# Mutating a minibinder against a Clostridium ATP cone protein

The target is an ATP cone domain-containing protein from Clostridium.

Target sequence: MKVKKRDSRLQEFNLDKIKRTICNASDDIREPMTEGDLNFISDDIEEKVMKRFKDLVLSTELRKIIIETLNELGFRSVSESYENAGKLEEVNE

Starting binder sequence: NKKETLDLVDFAIKEIIKNPSKENAAYLLDLLYAQLKKEKDEKLKKRIIAALVFVNSIYQEVYRSQ

Backbone model:
Amino acid sequence: MKVKKRDSRLQEFNLDKIKRTICNASDDIREPMTEGDLNFISDDIEEKVMKRFKDLVLSTELRKIIIETLNELGFRSVSESYENAGKLEEVNE
Amino acid sequence: NKKETLDLVDFAIKEIIKNPSKENAAYLLDLLYAQLKKEKDEKLKKRIIAALVFVNSIYQEVYRSQ
């Protein structure tokens, strides 16, 4: 599974990077998540990605799945923090 | 099954109220996530998620109190 960035670069699908990104978003708002939270959320994100896509997922679609999963499990503040951080990075790239 | 899920949900809610520590919250979350992975009924999944949210709310309250 590859991730296609907005600038058409390809990256490996990396769950550890996704976990770190979510962890950073939760830390930014001082709502720490347990290792159990992060493990379940990352596994659930992977399952969704592998069901919906074969070999390639757009980074915009991956962001939507991350937001969806966080909201479904009640992490709405973390989801908002993640969404805001991603918008800033996309602008500043 | 249904009884197993509802018994765990009830236990987790009562237990975190009795012992609102970081360690107990992490323990209860691990149990709830394990049950959520094997539960197939969407209504029961929602009950487990509600318990997860409640346990996490207590965990965050304890964190803020330190």

Every structure here, and every gain, loss or lack of change, is a computational estimate rather than a measurement.

## Round 1: Ile49Tyr

What does Ile49Tyr, in the binder's third helix, do to the starting design?

Predicted affinity decreases sharply. Ile49 rests against target Leu73, whereas the mutant cannot be placed reliably on the target. This hydrophobic contact probably suits the shape of isoleucine better than a large ring with a polar tip. The starting design remains the parent.

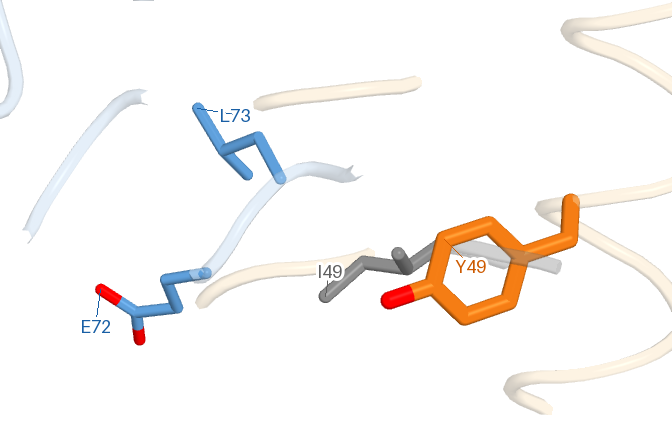
Ile49Tyr near target Glu72 and Leu73, with the old side chain gray, the new one orange and target residues blue. Only one of the repeated predictions is pictured each time, with dashes for its possible hydrogen bonds; some don't hold up in repeat predictions, and the text doesn't count them.

## Round 2: Gln60Glu

How does the parent respond to Gln60Glu in helix 3?

The modelled interface deteriorates severely. Gln60 lies against target Glu31 and hydrogen-bonds to the backbone of target Pro32, while the mutant has no dependable binding mode. Glutamate cannot donate that bond and is likely repelled by Glu31.

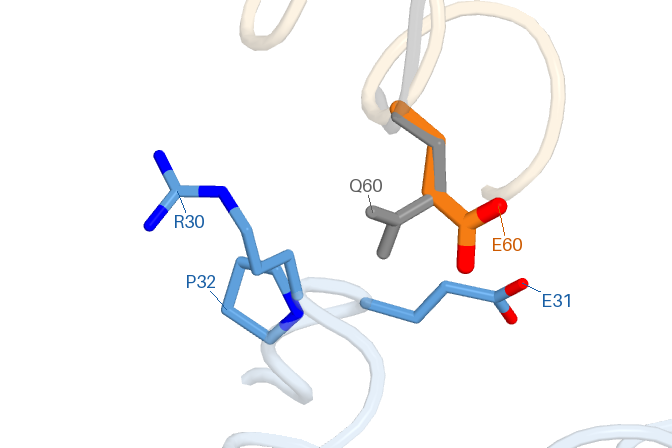
Gln60Glu, overlaid on the parent's pose, with target Arg30, Glu31 and Pro32.

## Round 3: Gln60Lys

What happens with Gln60Lys at the same position?

Predicted affinity increases greatly. Lys60 gives up the backbone hydrogen bond but touches target Glu31 and Pro32 and forms a salt bridge with Glu31. Binder Arg64 also gains a salt bridge to Glu31, so positive charge appears to suit this acidic spot on the target loop. This design becomes the parent.

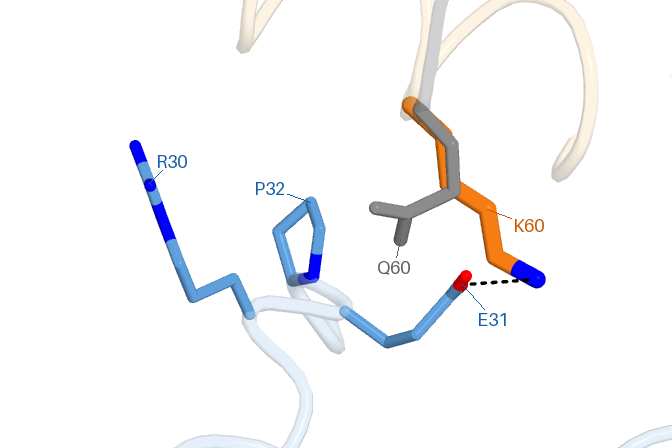
Gln60Lys beside target Arg30, Glu31 and Pro32.

## Round 4: Leu52Gln, Asn56Gln and Lys60Ile

How do Leu52Gln, Asn56Gln and Lys60Ile, all in helix 3, fare together?

They are expected to reduce affinity substantially. In the parent, Leu52 has no lasting target contact, Asn56 hydrogen-bonds to target Asp37, and Lys60 pairs with target Glu31. The mutant yields no trustworthy complex, and this round alone cannot assign the blame.

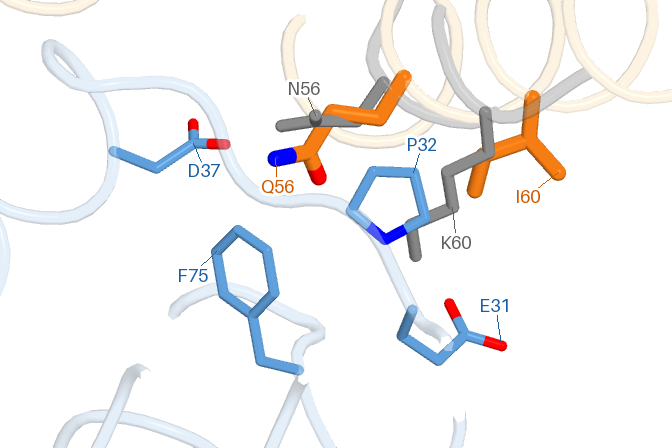
Lys60Ile and Asn56Gln, overlaid on the parent's pose, with target Glu31, Pro32, Asp37 and Phe75.

## Round 5: Asp41Ser

What is the effect of Asp41Ser in a binder loop?

Predicted affinity decreases steeply. Neither aspartate nor serine makes a consistent contact with the target here, so the contacts do not explain the loss.

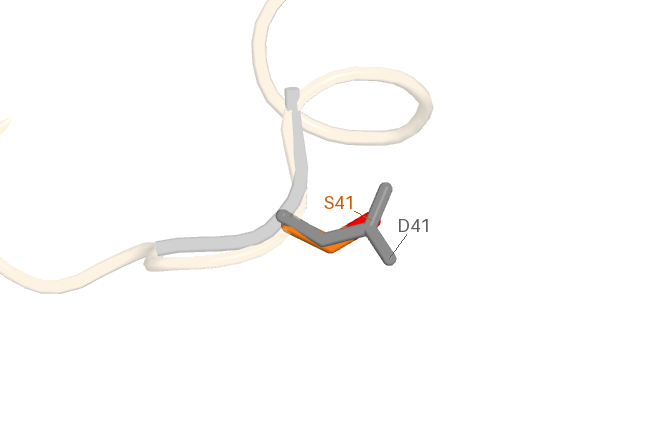
Asp41Ser, with no target residue near enough to draw.

## Round 6: Tyr59Thr

What follows from Tyr59Thr in helix 3?

The modelled interface deteriorates badly. Tyr59 lies across target Pro32 and Thr34, and with threonine the binder's placement becomes uncertain. Aromatic rings often stack well on proline, and a short side chain probably cannot cover the same surface.

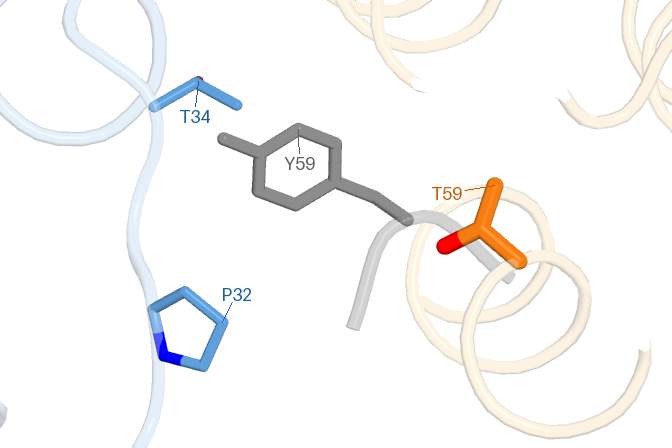
Tyr59Thr, overlaid on the parent's pose, with target Pro32 and Thr34.

## Round 7: Lys37Met

How does Lys37Met in helix 2 compare with the parent?

It is expected to reduce affinity greatly. Lys37 leans on target Phe40 and forms a salt bridge with target Asp43, while the mutant finds no convincing position. Methionine offers a similar nonpolar stem without the charge, which may account for the loss.

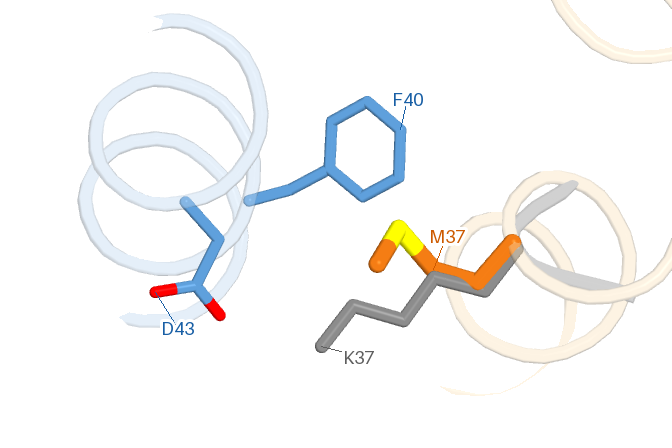
Lys37Met, overlaid on the parent's pose, with target Phe40 and Asp43.

## Round 8: Asp30Glu, Lys37Leu and Ile49Leu

What happens when Asp30Glu and Lys37Leu in helix 2 join Ile49Leu in helix 3?

A large decrease in predicted affinity follows. In the parent, Asp30 grazes target Gly36, Lys37 engages target Phe40 and Asp43, and Ile49 meets target Leu73. No reliable complex emerges for the mutant. Leu37 cannot form a salt bridge, but its share of the loss is unknown.

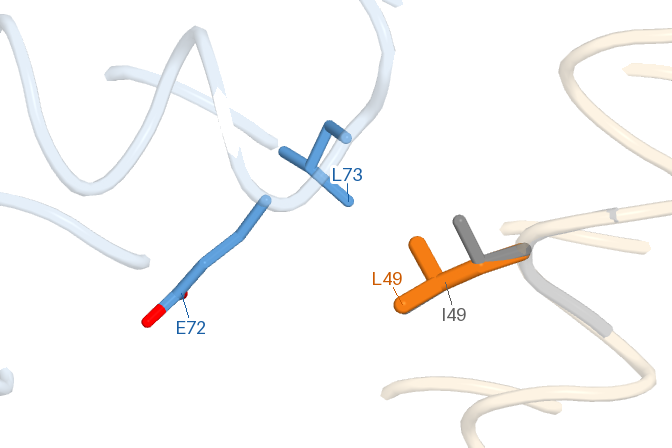
Ile49Leu, overlaid on the parent's pose, with target Glu72 and Leu73.

## Round 9: Asp10Ser, Lys43Thr and Asn56His

What comes of Asp10Ser in helix 1 with Lys43Thr and Asn56His in helix 3?

Predicted affinity is essentially unchanged. Binder positions 10 and 43 hold no steady contact before or after. His56 keeps the hydrogen bond to target Asp37 and adds contact with target Phe75, while binder Tyr59 and Lys60 lose their packing against target Thr34 and Glu31, respectively. These shifts may cancel out, and the parent is retained.

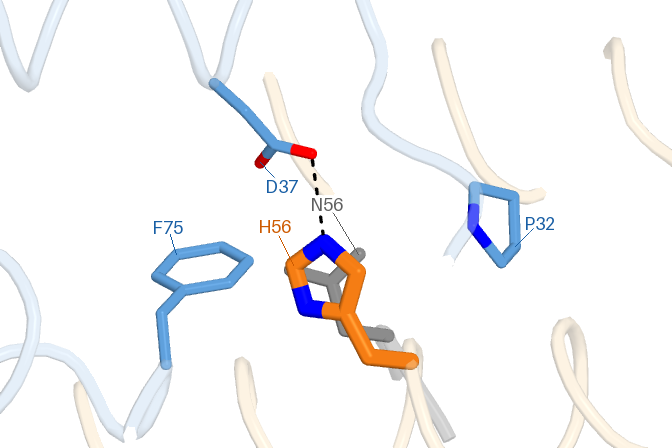
Asn56His with target Pro32, Asp37 and Phe75.

## Round 10: Leu36Arg, Ile49Thr and Tyr59Phe

How does the design respond to Leu36Arg in helix 2 plus Ile49Thr and Tyr59Phe in helix 3?

Its modelled interface deteriorates drastically. The parent sets Leu36 against target Phe40, Ile49 against target Leu73, and Tyr59 against target Pro32 and Thr34. The mutant has no clear binding mode. Added polarity at two hydrophobic contacts is a plausible cause, though no mutation is isolated.

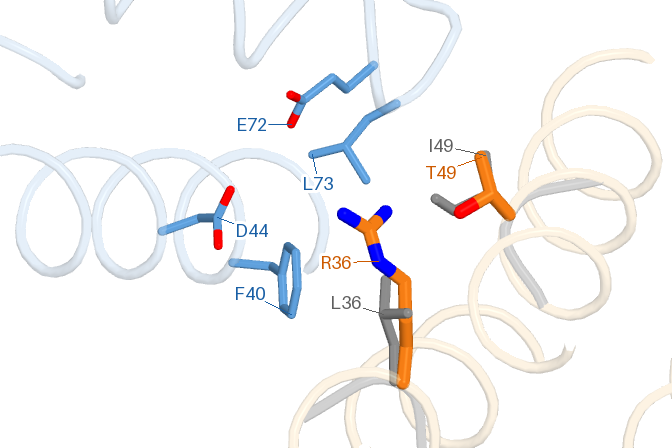
Leu36Arg and Ile49Thr, overlaid on the parent's pose, with target Phe40, Asp44, Glu72 and Leu73.

## Round 11: Asp30Thr

What does Asp30Thr do in helix 2?

It is expected to reduce affinity sharply. Asp30 only brushes target Gly36, and threonine has no lasting contact. Elsewhere, binder Asn56 loses its hydrogen bond to target Asp37 and binder Tyr59 leaves target Thr34, suggesting an indirect effect on how the binder sits.

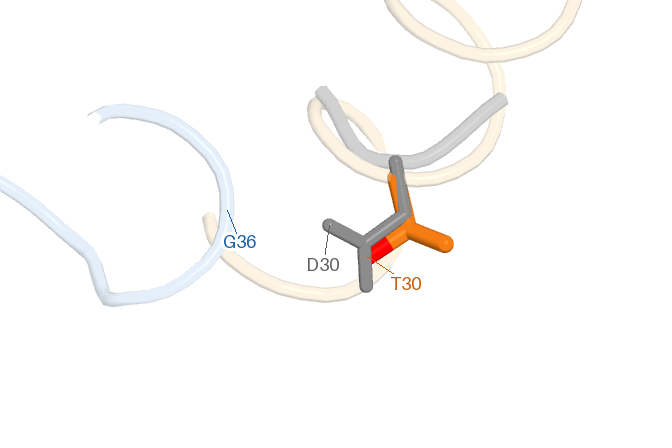
Asp30Thr near target Gly36.

## Round 12: Asp30Glu

And what about Asp30Glu on its own?

Predicted affinity again decreases greatly. Glutamate keeps the charge but loses the light touch on target Gly36. Aspartate's particular geometry may matter, although so faint a contact hardly explains the size of the drop.

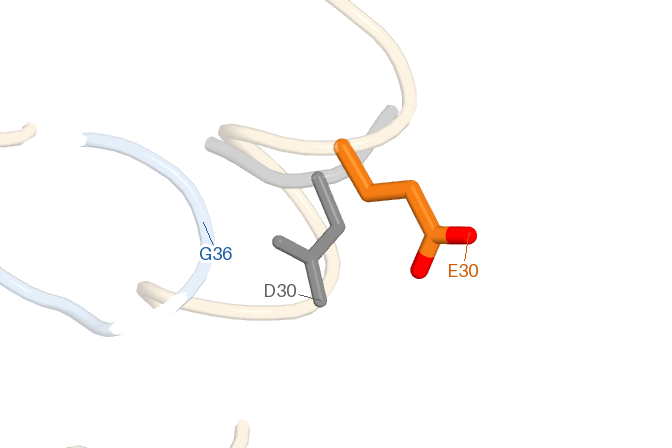
Asp30Glu near target Gly36.

## Round 13: Tyr59Ala

How does Tyr59Ala in helix 3 fare?

The modelled interface deteriorates severely. The ring that covers target Pro32 and Thr34 is gone, and the binder cannot be placed with confidence. As with threonine, a small side chain seems unable to replace tyrosine's broad contact.

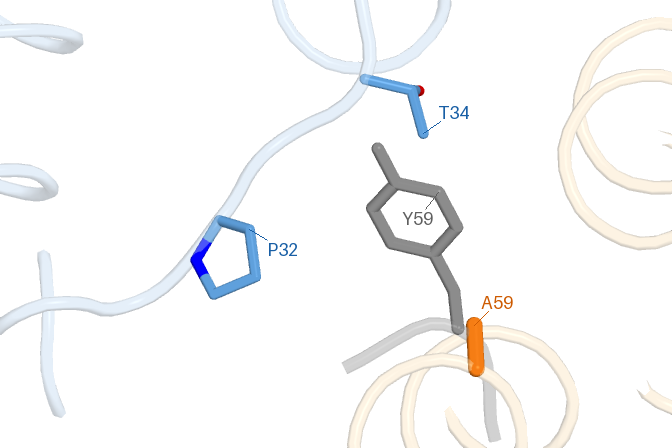
Tyr59Ala, overlaid on the parent's pose, with target Pro32 and Thr34.

## Round 14: Asn56Arg

What is the result of Asn56Arg in helix 3?

Predicted affinity decreases. The hydrogen bond to target Asp37 becomes a salt bridge, and Arg56 also hydrogen-bonds to the backbone of target Leu73 and touches target Phe75. However, binder Leu29 and Lys60 lose their packing against target Thr34 and Glu31, respectively. The long arginine may win its contacts at the expense of the wider fit.

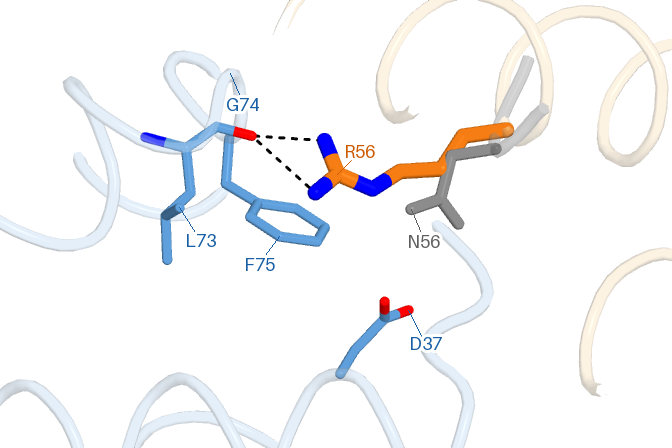
Asn56Arg with target Asp37, Leu73, Gly74 and Phe75.

## Round 15: Arg64Leu

What happens with Arg64Leu, near the end of helix 3?

This mutation is expected to reduce affinity. Arg64 forms a salt bridge with target Glu31, whereas leucine merely skims target Arg30 and Pro32. Such light contact probably cannot make up for the lost polar interaction.

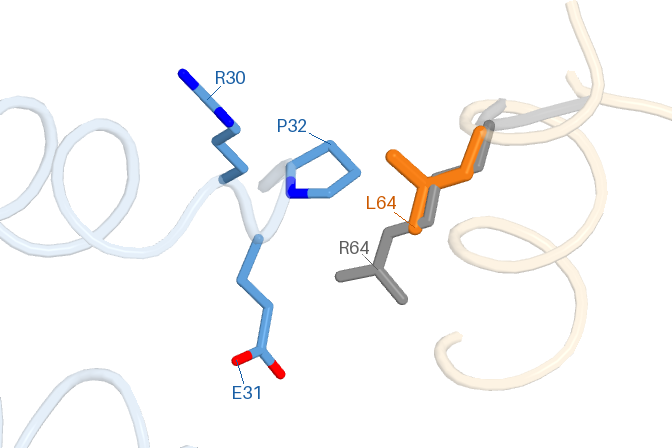
Arg64Leu with target Arg30, Glu31 and Pro32.

## Round 16: Val53Leu, Lys60Glu and Tyr63Ala

How do Val53Leu, Lys60Glu and Tyr63Ala in helix 3 affect the parent?

Together they decrease predicted affinity steeply. In the parent, Val53 grazes target Leu73 and Gly74, Lys60 pairs with target Glu31, and Tyr63 rests on target Pro32. The mutant's placement is unresolved. Repulsion from Glu31 would agree with round 2, but the other mutations may contribute.

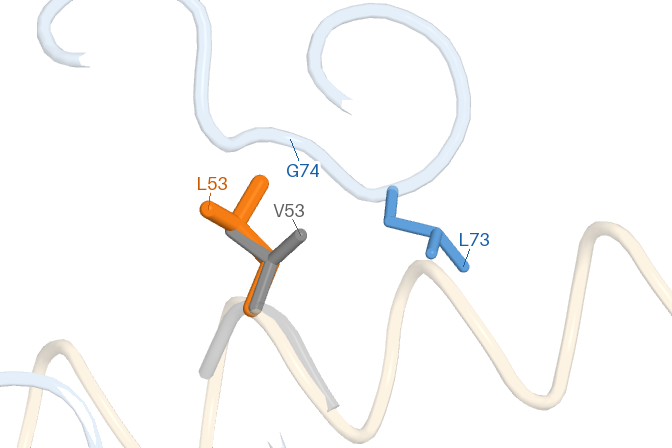
Val53Leu, overlaid on the parent's pose, with target Leu73 and Gly74.

## Round 17: Glu42Lys, Asn56Gln and Lys60Ile

What comes of combining Glu42Lys, Asn56Gln and Lys60Ile in helix 3?

The modelled interface improves. Gln56 keeps the hydrogen bond to target Asp37 and reaches target Phe75. Ile60 still lies against target Glu31, without the salt bridge or the contact with target Pro32. Binder Arg64 gains a hydrogen bond to the backbone of target Ile29, though it approaches the like-charged target Arg30. Binder position 42 has no steady contact either way.

The new contacts may outweigh the lost ones, but no single mutation can take the credit. All three carry forward in the new parent.

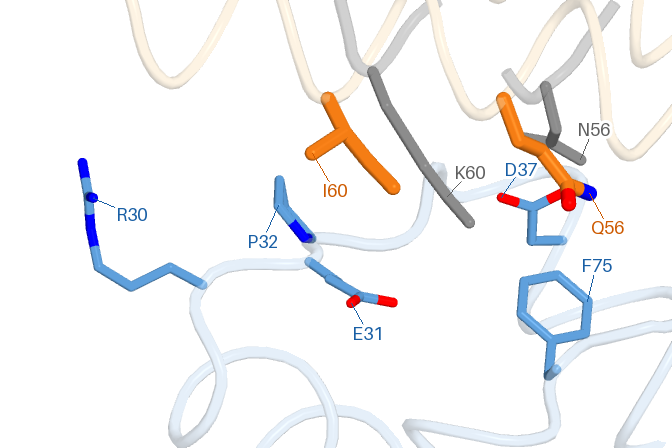
Lys60Ile and Asn56Gln with target Arg30, Glu31, Pro32, Asp37 and Phe75.

## Round 18: Leu29Met, Ile49Phe and Tyr63Ile

What do Leu29Met in helix 2 and Ile49Phe and Tyr63Ile in helix 3 do to this parent?

They are expected to reduce affinity greatly. Leu29 lightly touches target Thr34 and Asp37, Ile49 meets target Leu73, and Tyr63 covers target Pro32. The mutant gives no dependable complex. A ring at binder position 49 recalls round 1, although the effects cannot be separated.

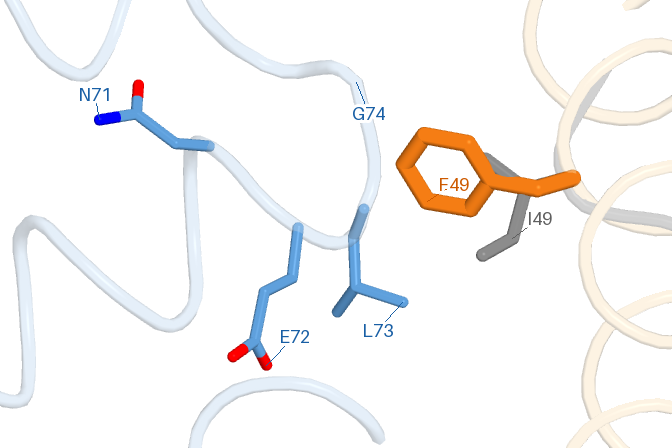
Ile49Phe, overlaid on the parent's pose, with target Asn71, Glu72, Leu73 and Gly74.

## Round 19: Leu52Gln

How does Leu52Gln in helix 3 fare alone?

Predicted affinity decreases sharply. Leu52 has no lasting target contact, yet with glutamine the binder's placement becomes unreliable. The contacts do not explain this, but leucine may support the binder's own fold. Since the other two mutations of round 4 are present in this parent, Leu52Gln is the likely cause of that earlier loss too.

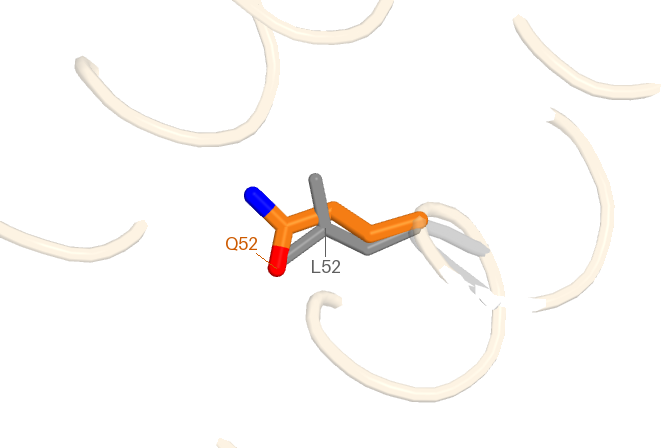
Leu52Gln, overlaid on the parent's pose, with no target residue near enough to draw.

## The final design

The best design is the parent from round 17. It differs from the start by Glu42Lys, Asn56Gln and Gln60Ile, and its predicted affinity is far higher, with a confidently modelled interface.

Final binder sequence: NKKETLDLVDFAIKEIIKNPSKENAAYLLDLLYAQLKKEKDKKLKKRIIAALVFVQSIYIEVYRSQ

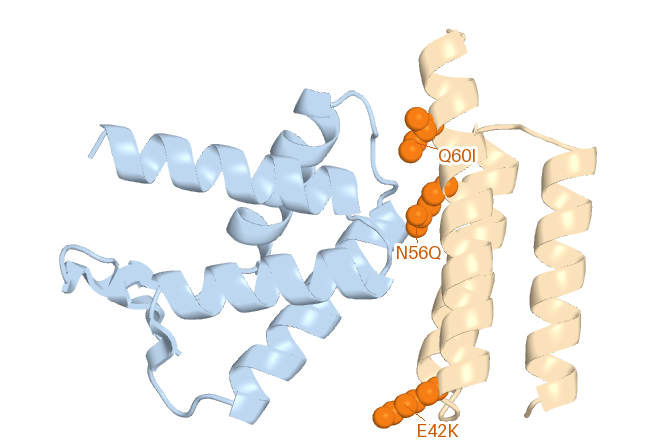
The final complex, with the target pale blue, the binder pale orange and side chains that differ from the start as orange spheres.

## What this target wants from a binder

On binder helix 2, the predictions favor Tyr33, Leu36 and Lys37 gathered around target Phe40. Tyr33, which is never varied, also covers target Gly36 and hydrogen-bonds to target Asp37. Lysine is preferred to methionine at position 37, although its salt bridge to target Asp43 is absent from the final model.

On helix 3, they favor isoleucine at 49 against target Leu73, a medium-sized hydrogen-bond donor at 56 facing target Asp37 and Phe75, and tyrosines at 59 and 63 over target Pro32, with firmer evidence for Tyr59. Position 60, beside target Glu31, takes lysine, or isoleucine in the company of Gln56 and Lys42. Arginine suits position 64, where it ends up hydrogen-bonded to the backbones of target Ile29 and Arg30.

The predictions argue against giving the binder glutamate at 60, small residues at 59, tyrosine at 49, arginine at 56 or leucine at 64. They also favor keeping binder Asp30, Asp41 and Leu52, which prove sensitive to mutation despite making little or no contact with the target.